This site posed a problem of mixed chemistry. On the target, a DUF2442 domain-containing protein from Salinarimonas, nonpolar side chains on a helix and neighboring strands lay among acidic residues and the exposed backbone of a short loop. A binder had to cover the greasy surface while giving those polar groups partners in place of water.

The starting design was a 67-residue minibinder with three helices. All structures and binding effects described here were predicted by computation, and none was measured in a laboratory.

Target sequence: MARPDAEYEDDEFDEAARRTEELRAAGYAVSAHYDHVREQIVVSLSDGTVMRIDPTRTRALNGAAAEDLAEIEIMGAGVILYWPRLDEGVSLSVMRERFPPEGGVRRHETGQ

Starting binder sequence: MKEAILEFVKNNRREFYRLIRTPDKDEFKELLRILVKLRKASAENPEAFKIVEEALVALFEKRDKKQ

Predicted starting complex, target first:
Amino acid sequence: MARPDAEYEDDEFDEAARRTEELRAAGYAVSAHYDHVREQIVVSLSDGTVMRIDPTRTRALNGAAAEDLAEIEIMGAGVILYWPRLDEGVSLSVMRERFPPEGGVRRHETGQ
Amino acid sequence: MKEAILEFVKNNRREFYRLIRTPDKDEFKELLRILVKLRKASAENPEAFKIVEEALVALFEKRDKKQ
């Protein structure tokens, strides 16, 4: 007999949608490019802040050529960065932890 | 072609999730390449592409938690 009241809901669909919405609410990528002068990936976030990623400190990107780093796709509704020429992707949440966005870096600093 | 993949996802959401649930590393990279191409067709079927995007996010979070 099947599980009667379980309705066999696959919570994966609902959880995936809910989690994606949570991640987007924390700030999703609206654009990204490679800054050749500073040698950084620059990500503009939905809240107006900017995340600067150092590729030499990112396992998936370390050692990559500039022209490969310059080709970036924003995927996953703005919470995944993908480099098609490297076949590498990173989640924005992991990158945010390592490279906190500027514009929010004040952190209630008491500079006084 | 790209339209056919998005049509499959729209009409077979549960089966799509089962197919991508535990890809190995090579299958995961191939999926990403296909998804980039599907993005160019997303305007024709935005709801199906949203399903693909949500699944991708879930896969990345699962992979990142595994380290």

## Candidate 1: position 57

The first mutation was V to Y at position 57, in the binder's third helix, where valine packed against the target's T20, G76 and V79. The predicted effect on binding was unfavorable, and the starting design remained the best design so far. No reliable bound structure emerged. Valine sat where a target helix, loop and strand met, and that space was probably too small for an aromatic ring.

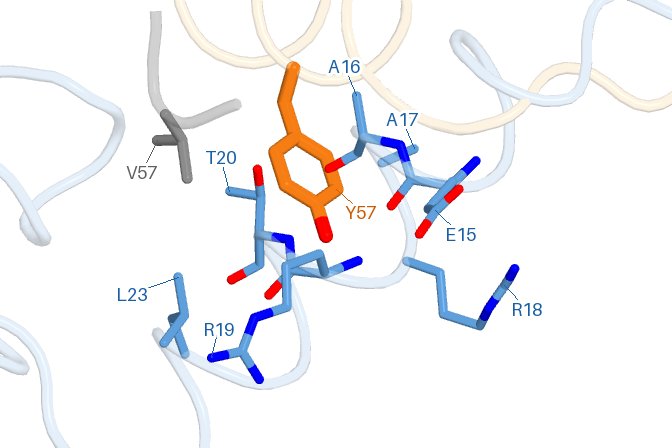
V to Y at position 57, overlaid on the earlier pose near target A16, R19, T20 and L23, with the old side chain gray, the new one orange and target residues blue. In every panel, a dashed line is a polar contact in that particular model; the description keeps to bonds found in a majority of the models.

## Candidate 2: position 39

This candidate changed R to Y at position 39, in the second helix. The arginine formed a salt bridge with target E73 and a hydrogen bond to the backbone of target I74. With tyrosine, the binder likely ranked above the starting design, and it became the best design so far.

Y39 packed against target M75, while the binder's K40 took over the salt bridge to E73. Binder L32 also gained contact with target E88, although binder L35 and E54 lost touch with target M75 and T20, respectively. An aromatic face suits a flexible methionine, and the exchange may have paid off because a neighbor could supply the lost charge pairing.

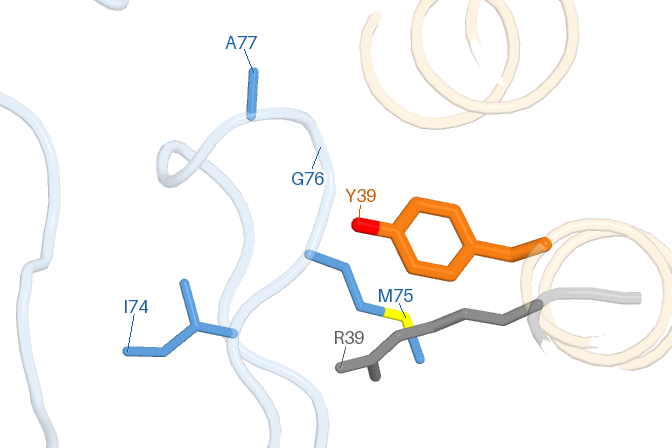
R to Y at position 39, with the old binder overlaid on the new pose beside target I74, M75, G76 and A77.

## Candidate 3: positions 14 and 53

Two mutations came together, R to N at position 14 and E to I at position 53. R14, in the first helix, lay against target E9 and F13 and formed salt bridges with E9 and D10. E53, in the third helix, rested on the target's G76–A77 loop and hydrogen-bonded to the backbone of A77.

The pair was predicted to yield a much looser binder, and it was dropped. The complex could not be modelled with confidence. Either the lost charge pairing or the lost backbone bond could have been responsible, and this candidate could not separate them.

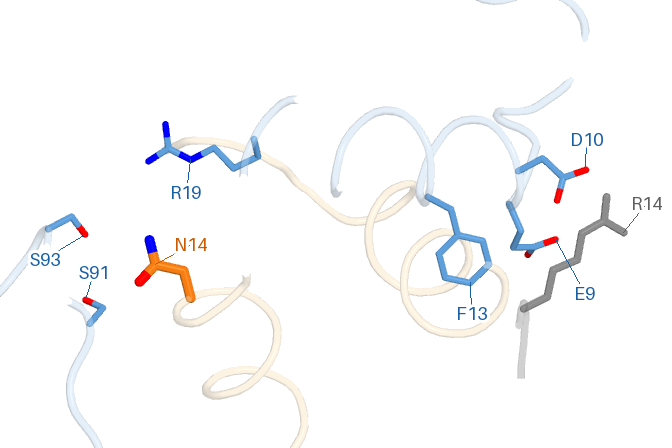
R to N at position 14, overlaid on the earlier pose, with target E9, D10 and F13 among the residues drawn.

## Candidate 4: position 32

The mutation was L to Y at position 32, where the second-helix leucine touched target Y82 and E88. Its computed effect on binding was unfavorable, so leucine stayed.

Y32 lay against target D87 and hydrogen-bonded to its backbone, while binder K29 lost its own bond to that backbone. Farther off, binder D64 gained contact with target S91. The tyrosine seems to have given up leucine's packing on Y82 for a polar contact that merely replaced an existing one.

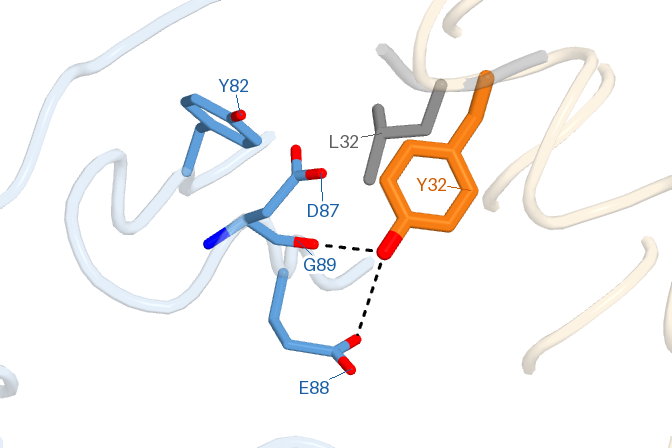
L to Y at position 32, with target Y82, D87, E88 and G89.

## Candidate 5: positions 57 and 61

This candidate combined V to I at position 57 with E to Q at position 61, both in the third helix. V57 touched target T20, G76 and V79, and E61 lay against target R19 in a salt bridge. The binder likely ranked alongside the best design so far, and neither mutation was kept.

I57 retained valine's partners, and Q61 hydrogen-bonded to R19 and touched target L23. Binder Y39 gained a bond to the target's G76 backbone, and binder L56 reached target I80. The pairing suggested that a slightly larger aliphatic residue and a neutral polar partner for R19 were acceptable, although opposing effects could have cancelled.

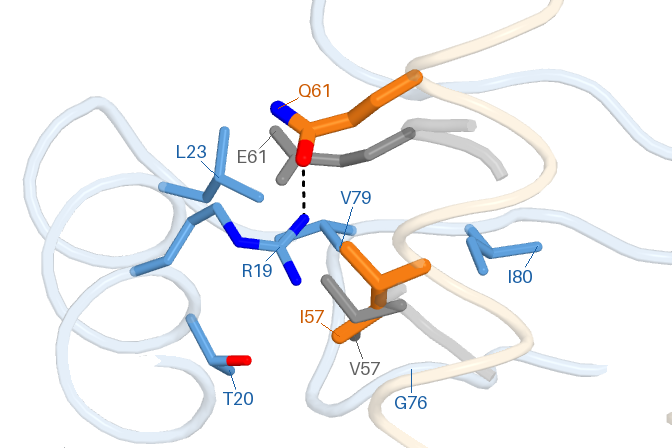
V to I at position 57 and E to Q at position 61, with target R19, T20, L23, G76, V79 and I80.

## Candidate 6: position 14

Here the change was R to L at position 14, replacing the arginine that paired with target E9 and D10 and touched F13. It yielded a binder predicted to be about equivalent to the best design so far, and was not carried forward.

L14 kept only a contact with target E9. The salt bridges apparently contributed little, perhaps because water competed well for these charges. That shifted suspicion in candidate 3 toward position 53, though asparagine at position 14 was never tried alone.

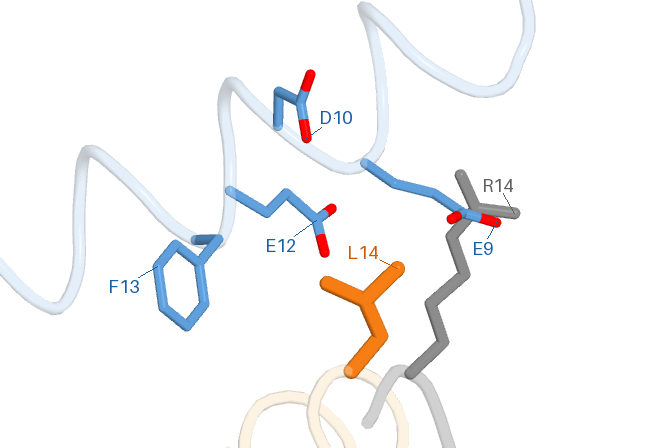
R to L at position 14, with target E9, D10, E12 and F13.

## Candidate 7: position 53, leucine

The mutation E to L at position 53 replaced the glutamate that lay on target G76 and A77 and bonded to the A77 backbone. The predicted effect on binding was strongly unfavorable, and glutamate was retained. No dependable binding pose was found. Leucine has no side-chain hydrogen-bonding group, so it probably would have covered the loop's backbone without satisfying it.

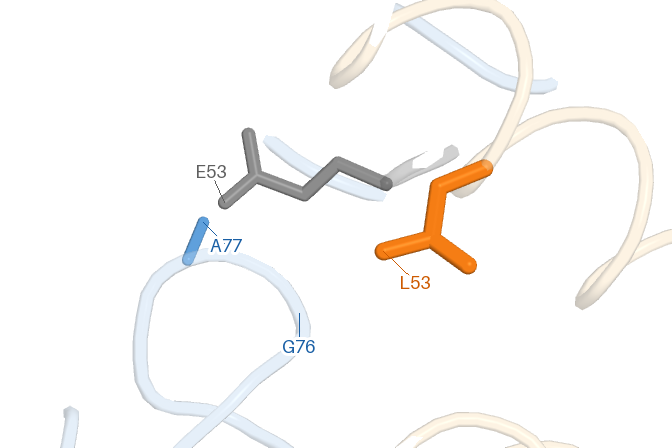
E to L at position 53, overlaid on the earlier pose beside target G76 and A77.

## Candidate 8: position 53, asparagine

The same glutamate on the target's G76–A77 loop was changed again, this time E to N at position 53. With asparagine, the binder likely ranked level with the best design so far, which stayed in place.

N53 touched G76 and hydrogen-bonded to the backbone of G76 and A77. Binder Y39 gained a bond to the target's I74 backbone, and binder L32 lost contact with target E88. Since a neutral amide served about as well as a carboxylate, the loop seemed to need a hydrogen-bond partner more than a negative charge.

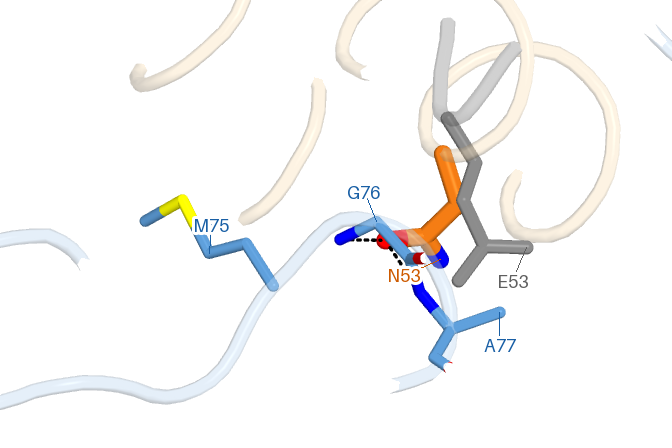
E to N at position 53, with target M75, G76 and A77.

## Candidate 9: position 53, lysine

Next came E to K at position 53, again in place of the glutamate bonded to the target's A77 backbone. This gave a far looser binder in the prediction, and it was set aside. The modelled placement was too uncertain to read contacts from.

Polarity alone was evidently not enough. Glutamate and asparagine each carry an oxygen that can accept a hydrogen bond from a backbone NH, whereas lysine's long, positively charged side chain can only donate.

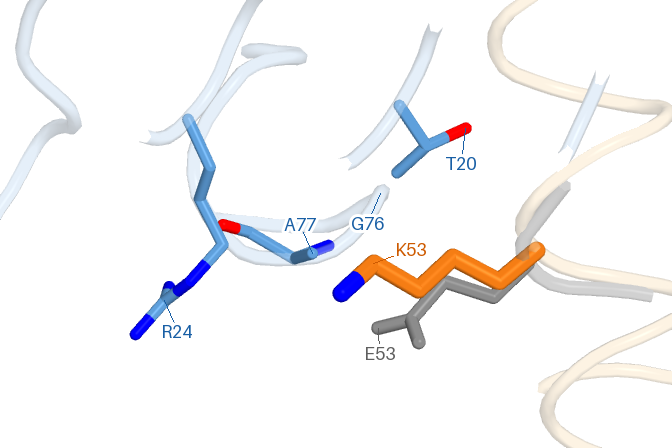
E to K at position 53, overlaid on the earlier pose near target T20, R24, G76 and A77.

## Candidate 10: position 33

The mutation was R to K at position 33, where the second-helix arginine formed a salt bridge with target D87. Its computed effect on binding was essentially null, and arginine stayed. K33 still touched D87 but no longer formed the bridge, suggesting that this particular ion pair was dispensable.

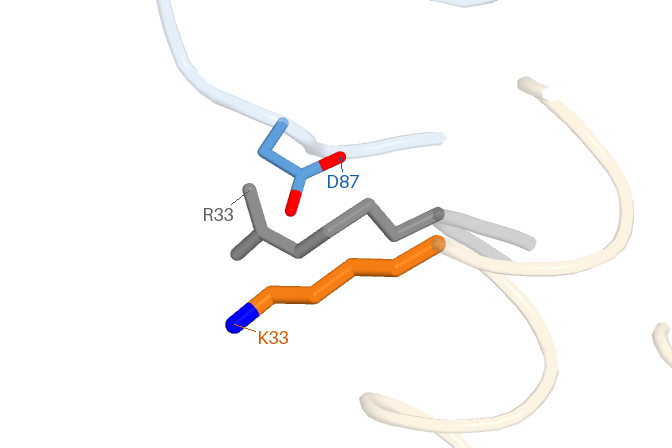
R to K at position 33, with target D87.

## Candidate 11: positions 36 and 53

This candidate paired V to I at position 36 with E to I at position 53. V36, in the second helix, packed against target M75 and Y82, and E53 held its bond to the target's A77 backbone. The binder likely ranked far below the best design so far, and both mutations were discarded.

No trustworthy complex was obtained. Isoleucine at position 53 was the likelier cause, given candidates 3 and 7, but it was never tested alone, and the effect at position 36 remained unknown.

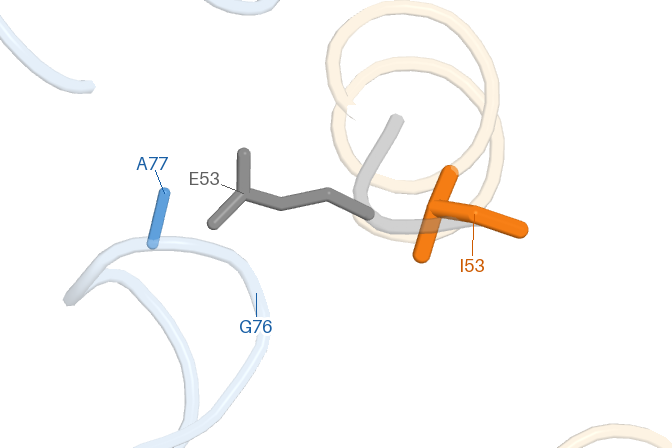
E to I at position 53, with target G76 and A77.

## Candidate 12: position 61

The change was E to G at position 61, whose glutamate lay along target R19 and paired with its charge. It was predicted to yield a much weaker binder and was not adopted. The model gave no settled pose.

Glycine removed the partner for R19 and also tends to destabilize helices, so either effect could have mattered. Glutamine, tolerated in candidate 5, had preserved both a polar contact and a helix-friendly side chain.

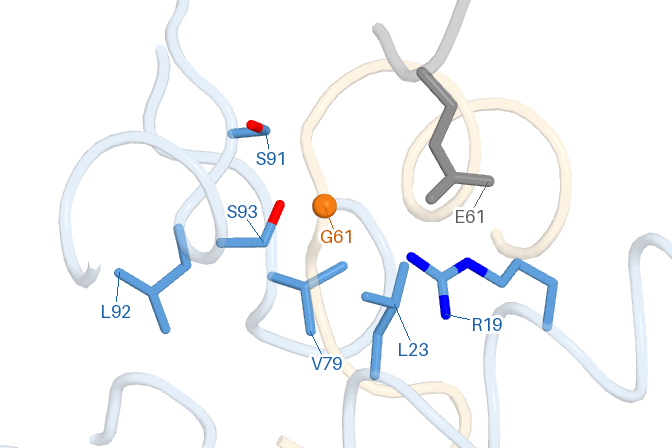
E to G at position 61, overlaid on the earlier pose near target R19, L23, V79 and S91.

## Candidate 13: position 54

The mutation was E to P at position 54, in the third helix, where glutamate rested against target A16 and A17. The predicted effect on binding was favorable, and this became the best design so far.

P54 touched the same alanines. Binder L56 and V57 gained packing on target I80, and binder Y39 bonded to the target's G76 backbone. A compact, uncharged ring plausibly suited the alanine surface better than a carboxylate did. Proline often bends a helix and may have reseated this one, though that was only an inference.

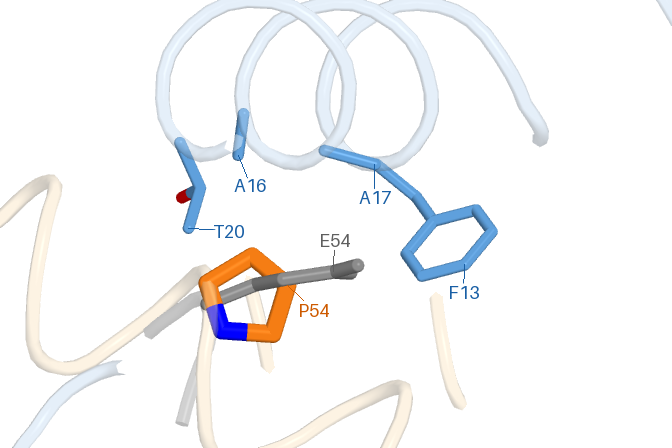
E to P at position 54, with target F13, A16, A17 and T20.

## Candidate 14: position 40

This candidate changed K to R at position 40, the second-helix lysine that had taken up the salt bridge with target E73. With arginine, the binder likely ranked above the best design so far, and the mutation was carried forward.

R40 made the same bridge, so the contacts alone did not explain the gain. Arginine's flat guanidinium group may have met the carboxylate with better geometry.

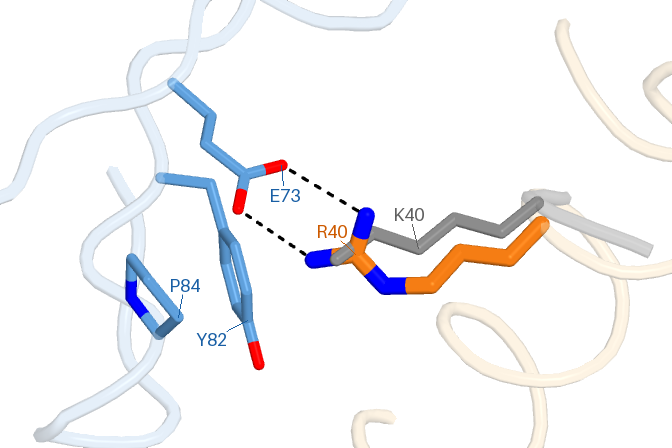
K to R at position 40, with target E73, Y82 and P84.

## Candidate 15: positions 11 and 62

The mutations were N to A at position 11, in the first helix, and K to H at position 62, in the third. Neither original residue made steady contact with the target. Together they yielded a binder predicted to be tighter, which became the best design so far.

The new residues made no steady contact either. Binder V9 and K10 now touched target F13, and binder R13 touched target D11. Binder R21 lost its salt bridge to target E12, and binder K29 lost its bonds to target D87 and E88. Alanine favors helices more than asparagine does and might have adjusted the first helix, but the effect was indirect and could not be assigned to either mutation.

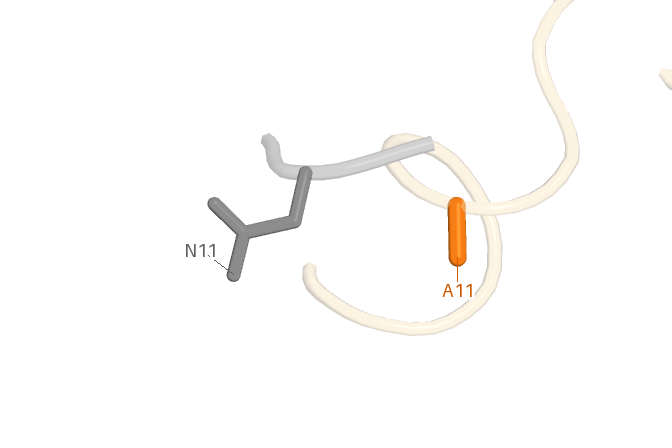
N to A at position 11, with the old binder overlaid on the new pose and no target residue close enough to draw.

## Candidate 16: position 39

The mutation Y to R at position 39 restored the starting residue. The tyrosine had been packing on target M75 and bonding to the backbone of target G76. The computed effect on binding was unfavorable, so tyrosine stayed.

R39 touched M75 and bonded to the target's I74 backbone, but did not recover its bridge to E73. Binder L32, V36 and E53 gained contacts with target Y82, M75 and G76, respectively. However, binder L56 and V57 lost target I80, and binder F60 lost target E88. Tyrosine may therefore have helped seat the third helix as well as cover the methionine.

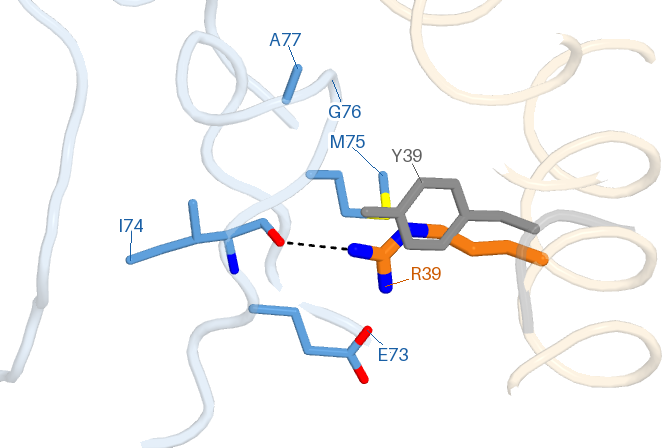
Y to R at position 39, with target E73, I74, M75, G76 and A77.

## The resulting design

The best design overall was candidate 15. It carried N to A at position 11, R to Y at position 39, K to R at position 40, E to P at position 54 and K to H at position 62. It was predicted to bind far better than the starting design, with a confidently modelled interface.

Final binder sequence: MKEAILEFVKANRREFYRLIRTPDKDEFKELLRILVKLYRASAENPEAFKIVEPALVALFEHRDKKQ

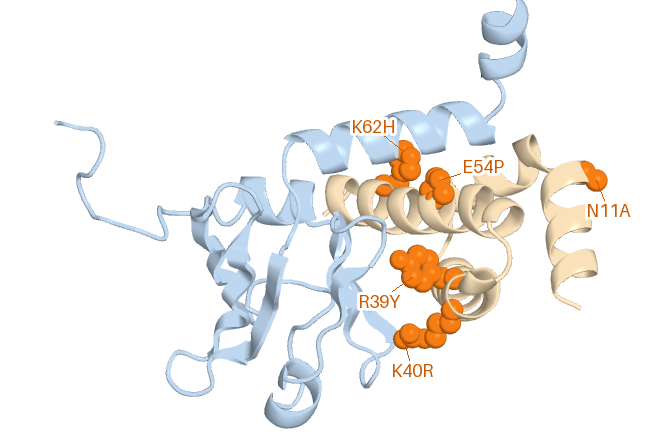
The final complex, with the target pale blue, the binder pale orange and the side chains that differ from the start as orange spheres.

## What the predictions favored

The modelled interface rested largely on the binder's third helix. The predictions favored a small aliphatic residue at position 57, proline at 54 against target A16 and A17, and a polar partner for target R19 at 61. Position 53 did best with a hydrogen-bond acceptor, glutamate or asparagine, for the target's G76–A77 backbone. Binder L56 and F60 covered target I80, and binder Y17 lay on target F13, but these were never varied.

On the second helix, the predictions favored tyrosine at 39 over target M75 and arginine at 40 beside target E73. The salt bridges from positions 14 and 33 appeared dispensable, and alanine at 11 with histidine at 62 was favored only as a pair. The choices to avoid, on these predictions, were tyrosine at 32 or 57, a return to arginine at 39, glycine at 61, and a hydrophobic or positively charged side chain at 53.